The binder covers a patch of a YdhG-like domain-containing protein where strands and loops present tryptophans, histidines and other uncharged side chains, bordered by positively charged arginines and a lysine. The binder is a helical miniprotein of 65 residues that meets this surface mainly through its third helix.

Target sequence: MTTVADYVASLQPPLRQLAEQLCALVDDALPEATGALWHGHPTWSLGERPGRRPVCLVKAHTSSVTFGLWRGKEVSDGSGRLRAGSRAMASVKLGDTSDLDHTLFTDWLRQAYSLEAK

Starting binder: QSEAERLVYEAPPGLSDPERERDLRQRARAAGYSDEAVEDLVDMQRSPILKEFWRDQGLSDDQDQ

In silico complex, binder last:
């Protein structure tokens, strides 16, 4: 079984550092969730197995990392960085560690948790 | 096609995502599914939603491999 740590370690150095810091941020913000691979990328979930009651995801692409919130359209975001996706999802695309905002992302994650936990 | 798949795929049109999930849970419970089986049905719809999400991002299913 492949872990989130294994996923991050498999990435090329520019994205590895970004994903490592982002995943650590998510772990810190969501102590109630379990991070695991689901559909081949990190997913933090509240249920008994990966993808059950999911809160957020992280997926690395060729030159960027997507940070997605399953209920992101319902998250209050004063920064305007969250991009609405299909259904309830919203995301932000990150190119390097300078795109991380610990306080902002933690606030998003706590809101997303509260929405899924109900 | 199983009854489970019909329940997942035959949602009423025009529902928001929270309404769609609530509707599925309600219909599944009315059909006699246990709480655990209801959660499995909700899980089934999430894979197509994720694939749709990646498509909207301009990514293909091939990149999920």

All structures and binding outcomes here come from computation, not measurement.

## Trial 1: Two prolines and an isoleucine

What does P18L+P48L+I49Q do? It is predicted to improve binding and is carried forward. In helix 3, I49 rests against the target's W70 and R87, whereas Q49 only grazes W70 and M89. Binder position 18 stays peripheral and 48 has no lasting contact. Both lie in helices, so removing their prolines may steady the backbone, though no substitution is tested alone.

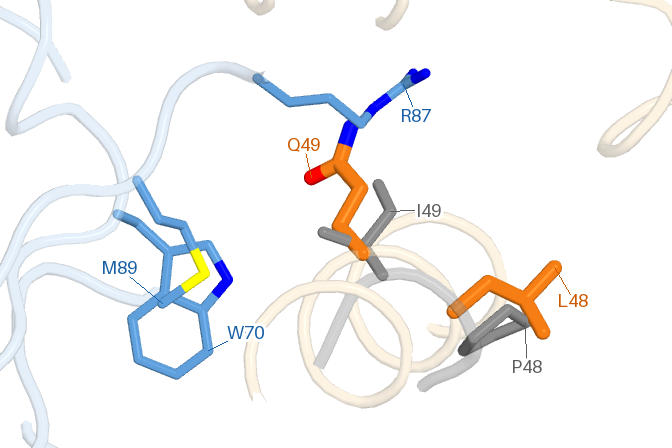
I49Q and P48L, with old side chains gray, new ones orange, and the target's W70, R87 and M89 blue. Only one of the repeated predictions is pictured each time, with dashes for its possible hydrogen bonds; the text counts only contacts that most of the models share.

## Trial 2: Methionine at 50

How does L50M fare? Predicted affinity is lower, so leucine stays. L50, in helix 3, nestles against the target's W38, H39 and W70, while the variant cannot be placed reliably. These rings probably suit a compact, branched side chain better than a longer, flexible one.

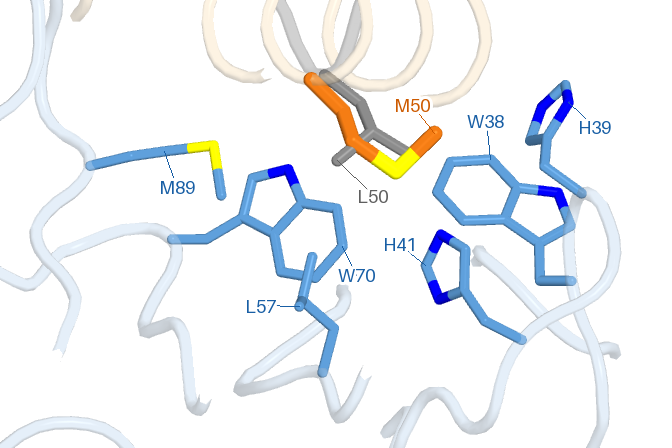
L50M among the target's W38, H39 and W70.

## Trial 3: Glutamines and an arginine

What about E21Q+E39Q+L50R+E52Q? This variant is predicted to bind more weakly and is dropped. No dependable binding position emerges. It removes three negative charges, including E39 beside the target's R52, and puts a positive one where L50 meets the aromatic rings. Either change could be unwelcome on an arginine-rich surface.

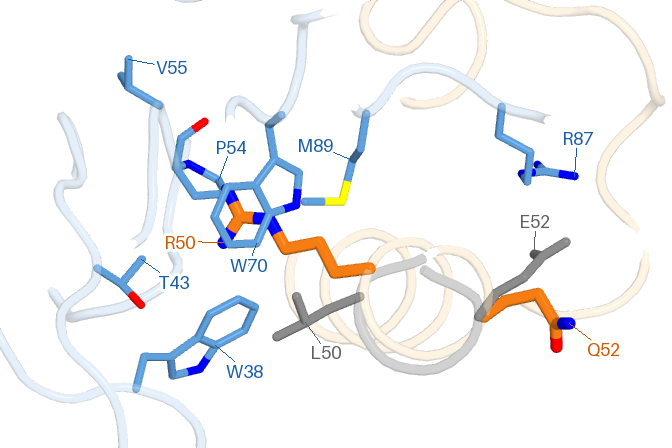
L50R and E52Q, laid onto the earlier design's pose, near the target's W38, W70 and R87.

## Trial 4: Helix 2 and the chain's end

Does D17S+Q65V make a difference? It scores below the best design so far. D17, in helix 2, lies against the target's A88, while serine merely brushes A88 and R71. Binder position 65 has no stable partner either way, making the lost aspartate the likelier cause.

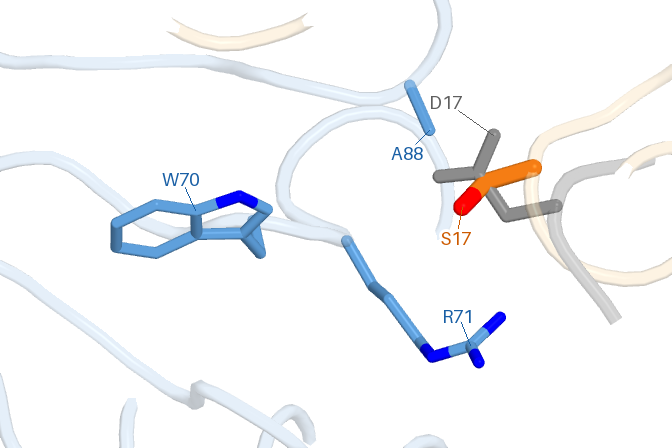
D17S near the target's W70, R71 and A88.

## Trial 5: One change in each helix

What follows from L7A+D17Y+K51N? It is predicted to impair binding and is set aside. Y17 reaches the target's R71 as well as A88, while N51 loses a faint contact with the target's H39. The missing negative charge, or an effect of L7A on the binder's fold, may outweigh the added packing.

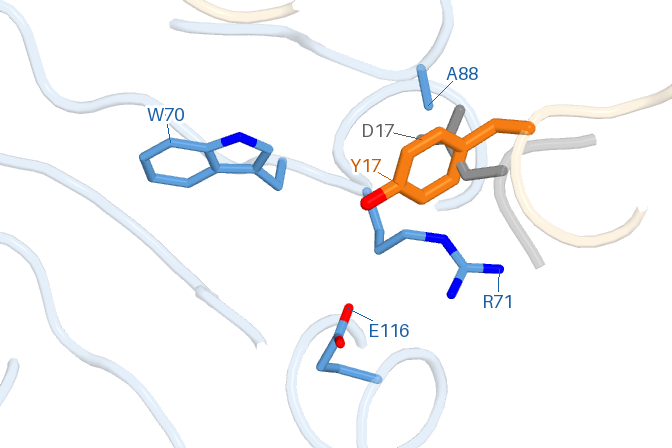
D17Y beside the target's R71 and A88.

## Trial 6: Glycine and glutamine in helix 3

Where does S47G+E52Q land? It scores above the best design so far, and both substitutions are kept. Glycine gives up serine's hydrogen bond to the target's H39, and Q52 remains marginal. However, the binder's R46 now settles against the target's W38 and W70, and its L50 against H41. A smaller residue at 47 may let these neighbors fit more closely.

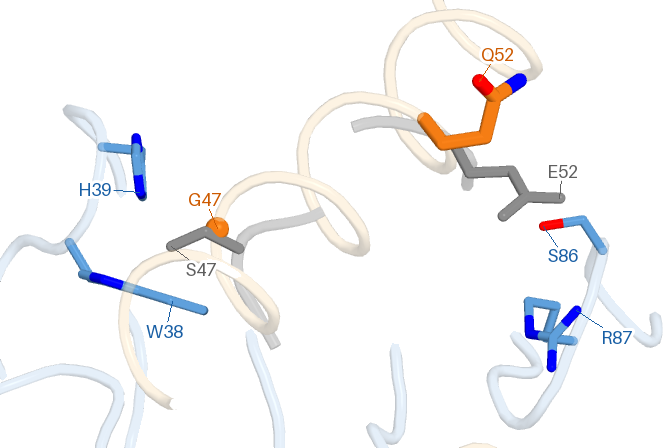
S47G and E52Q with the target's W38, H39, S86 and R87.

## Trial 7: Moving an aspartate

What happens with S16D+D40V? Predicted affinity is lower, and neither is kept. D40, in helix 3, forms salt bridges with the target's R49 and R52, which valine cannot do. The new loop aspartate at 16 finds no partner, suggesting that where a charge sits matters.

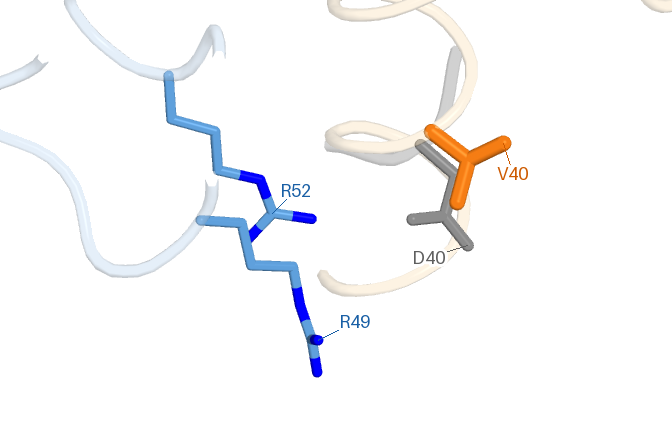
D40V facing the target's R49 and R52.

## Trial 8: Glutamine at 17

How does D17Q perform alone? It is predicted to diminish binding, so aspartate stays. D17 forms a salt bridge with the target's R87 and a hydrogen bond to the A88 backbone. Glutamine touches both and bonds to the target's W70 backbone instead, but these contacts apparently do not replace the charge pair.

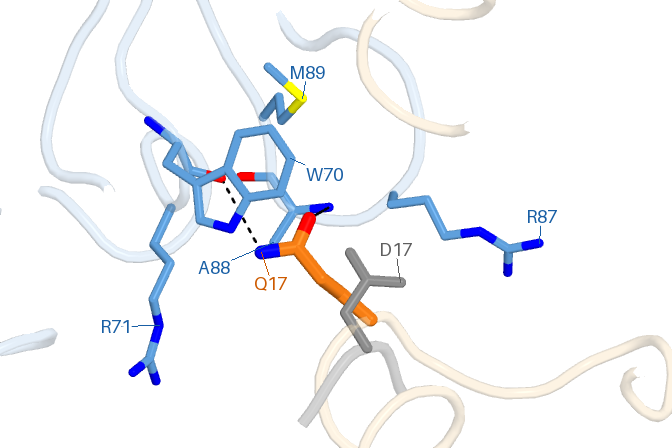
D17Q with the target's W70, R87 and A88.

## Trial 9: Helix 3 and the tail

What comes of Q49I+W54Q+D61S+D64N? The variant is predicted to bind far more weakly and is discarded. W54 spans the target's H41, L57, K59, H61 and T66, hydrogen-bonding to H41, whereas the variant has no trustworthy bound structure. Glutamine probably cannot fill the ring's place, though losing two tail aspartates may contribute.

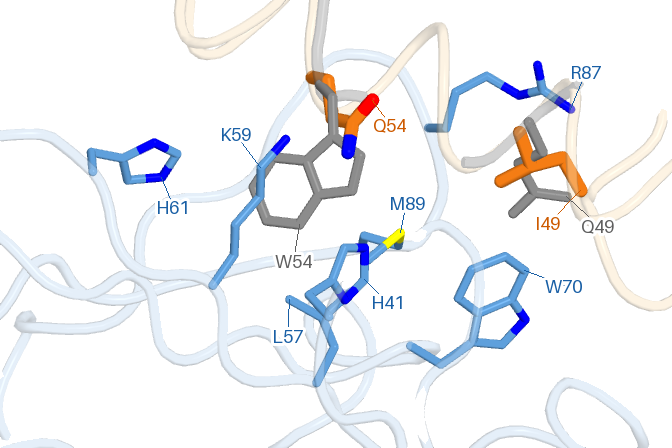
W54Q and Q49I with the target's H41, L57, K59, H61 and W70.

## Trial 10: Positions 16, 46 and 57

And S16D+R46M+Q57S? Predicted affinity is about the same, and the set is not adopted. Like R46, methionine lies along the target's W38, P54 and W70, though it loses the hydrogen bond to the G51 backbone. S57 also gives up a bond to the target's S91. Arginine's hydrocarbon stretch may be what counts at binder position 46.

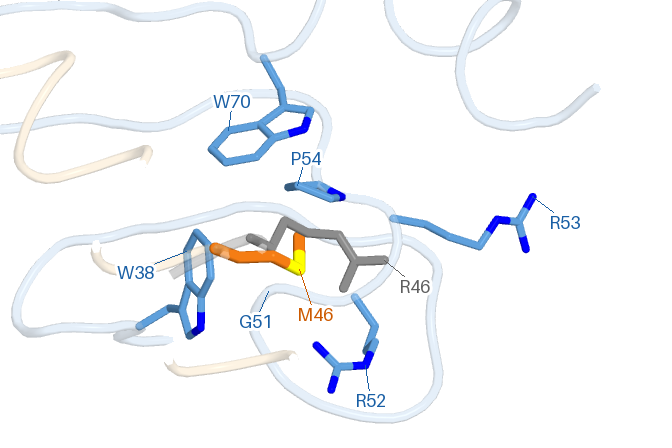
R46M against the target's W38, G51, P54 and W70.

## Trial 11: Three neutral polar residues

How does L15S+D17S+D40N compare? It scores below the best design so far. Loop position 15 remains peripheral. N40 hydrogen-bonds to the target's R49 and R52 but lacks the charge for salt bridges, and S17 loses the bridge to the target's R87. Polarity alone seems a poor substitute for charge.

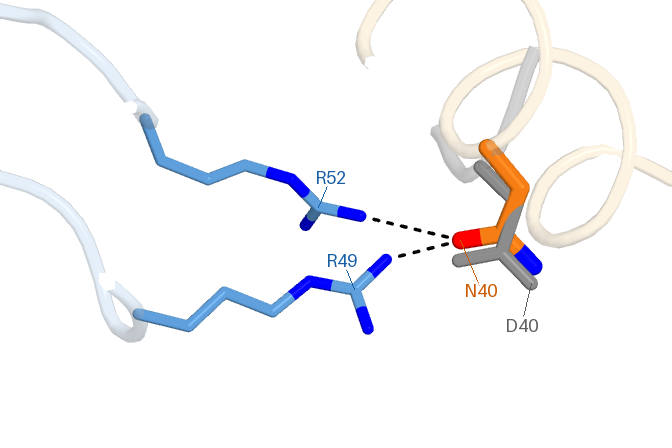
D40N beside the target's R49 and R52.

## Trial 12: Isoleucine at 52

Does Q52I change anything? Predicted affinity is essentially unchanged, so glutamine remains. Q52 skims the target's S86, while isoleucine leans on R87. An extra contact at the rim need not bring a gain.

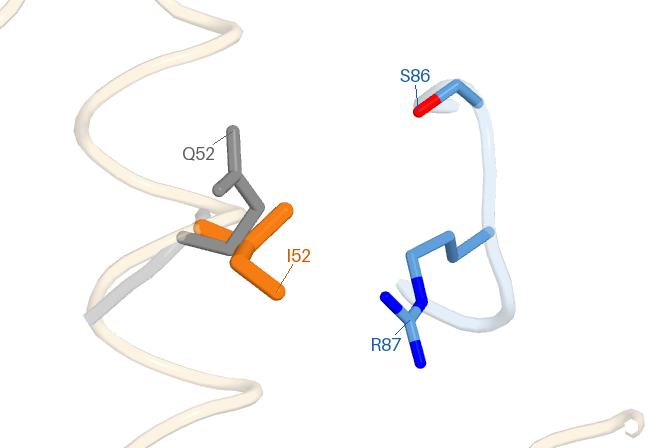
Q52I near the target's S86 and R87.

## Trial 13: Positions 17, 54 and 64

What is the effect of D17P+W54F+D64Q? It is predicted to impair binding severely and is dropped. The variant has no convincing placement. Phenylalanine is smaller than tryptophan and cannot hydrogen-bond to the target's H41, while proline cannot pair with the target's R87. Either loss could be responsible.

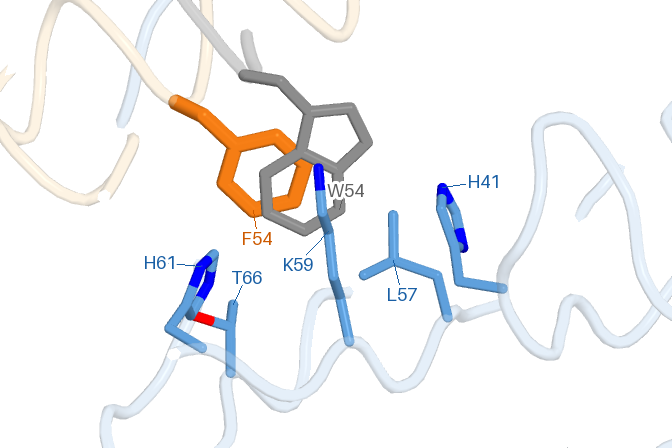
W54F among the target's H41, L57, K59, H61 and T66.

## Trial 14: Leucine at 45

What does Q45L bring? It is predicted to boost binding and is retained. Neither side chain has a persistent target contact. Elsewhere, the binder's D43 and D61 gain salt bridges to the target's R49 and K59, while some other contacts fade. Leucine may stabilize helix 3, an indirect effect the contacts cannot establish.

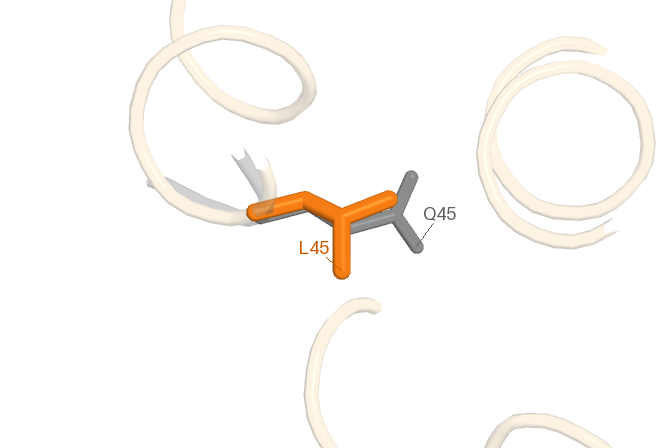
Q45L, with no target residue close enough to draw.

## Trial 15: Helix 1 and the tail

How about Y9R+S60A? The pair is predicted to improve binding, and both go forward. Neither position engages the target before or after, so the cause is unclear. Elsewhere, the tail's D64 gains a salt bridge to the target's K59.

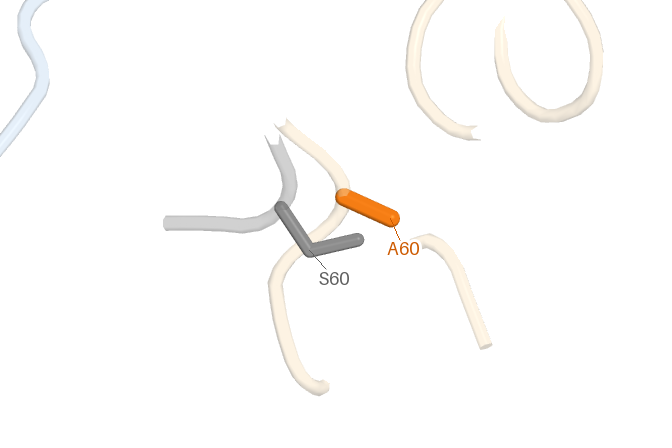
S60A, with no target residue within drawing range.

## Trial 16: Two charges in helix 3

What results from E36N+K51M? Predicted affinity is far lower, and the pair is rejected. E36 pairs with the target's R52 despite the nearby acidic E48, and K51 grazes the target's H39. Neither replacement holds a contact. The binder shifts, and its L50 leaves the target's H41 and W70, suggesting that one or both original residues help position the helix.

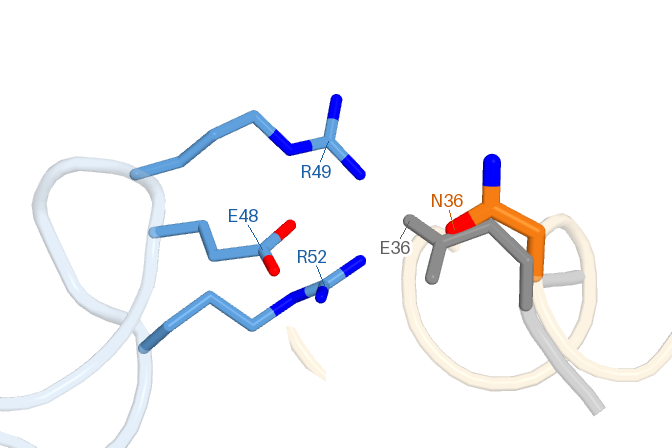
E36N near the target's E48, R49 and R52.

## Trial 17: Positions 46 and 54

Where does R46L+W54S stand? It scores far below the best design so far. L46 keeps the target's W38 but loses P54 and W70. Of tryptophan's broad footprint, serine retains only a glancing contact with the target's K59, and the binder moves. Losing W54 is the likely main cause, given the other variants there.

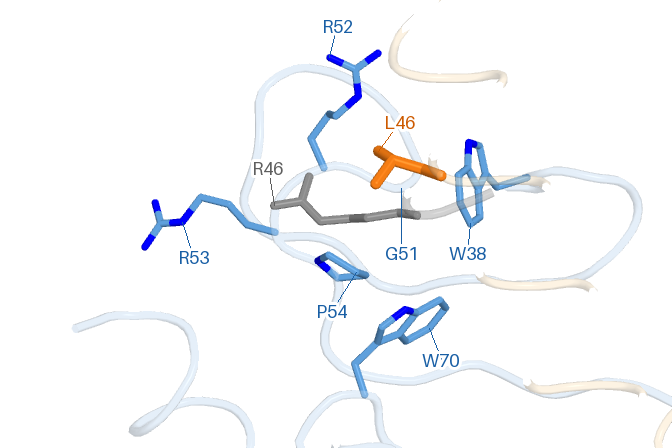
R46L with the target's W38, R52, P54 and W70.

## Trial 18: Four scattered positions

What does D23W+F53W+Q57N+D62E do? The variant is predicted to bind more tightly, and all four are kept. In helix 3, F53 covers the target's R87 and M89, and the larger tryptophan reaches S91 too. The other three new residues make no sustained target contact, so W53 is a plausible but unproven source of the gain.

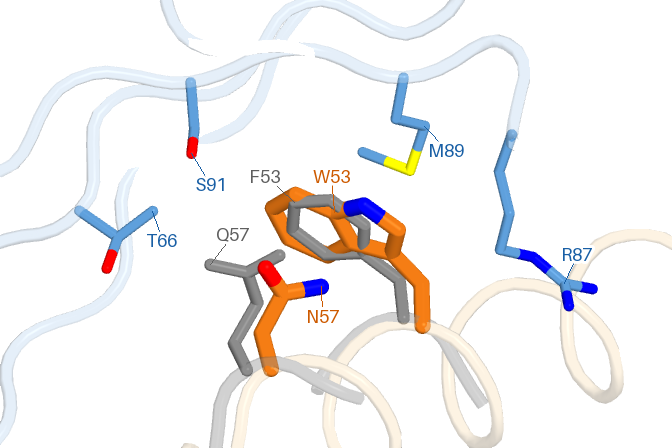
F53W and Q57N with the target's T66, R87, M89 and S91.

## What this target wants

The best design overall carries Y9R+P18L+D23W+Q45L+S47G+P48L+I49Q+E52Q+F53W+Q57N+S60A+D62E. It is predicted to bind far more tightly than the start, with a confidently modelled interface.

Final binder: QSEAERLVREAPPGLSDLERERWLRQRARAAGYSDEAVEDLVDMLRGLQLKQWWRDNGLADEQDQ

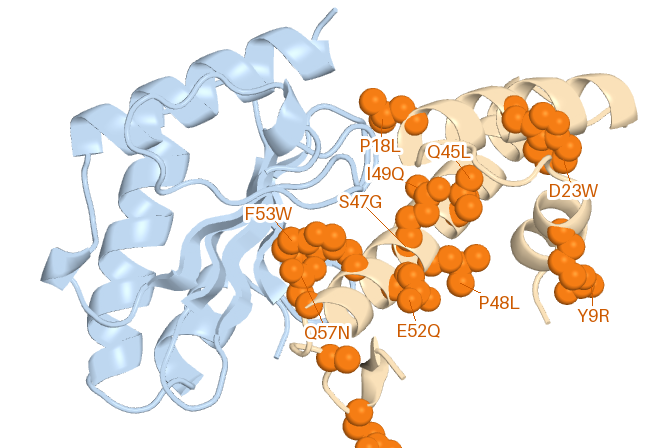
The final complex, with the target pale blue, the binder pale orange, and side chains that differ from the start as orange spheres.

The predictions favor a helix 3 with a nonpolar center: leucine at 50 against the target's W38, H39 and W70, and tryptophan at 54 across the target's H41, L57, K59, H61 and T66. Binder position 46 suits a long side chain such as arginine or methionine, and 53 a large aromatic ring. Glycine fits at 47, and leucine is favored at 45 even without touching the target.

Around that center, they favor acids facing the target's positive charges: the binder's D17 toward R87, its E36, D40 and D43 toward the loop bearing R49 and R52, and its tail aspartates toward K59.

They disfavor methionine or arginine at binder position 50, neutral residues at 17, 36 or 40, and any tested replacement of W54. Of these warnings, only L50M and D17Q rest on single substitutions, and the others are inferred from combinations.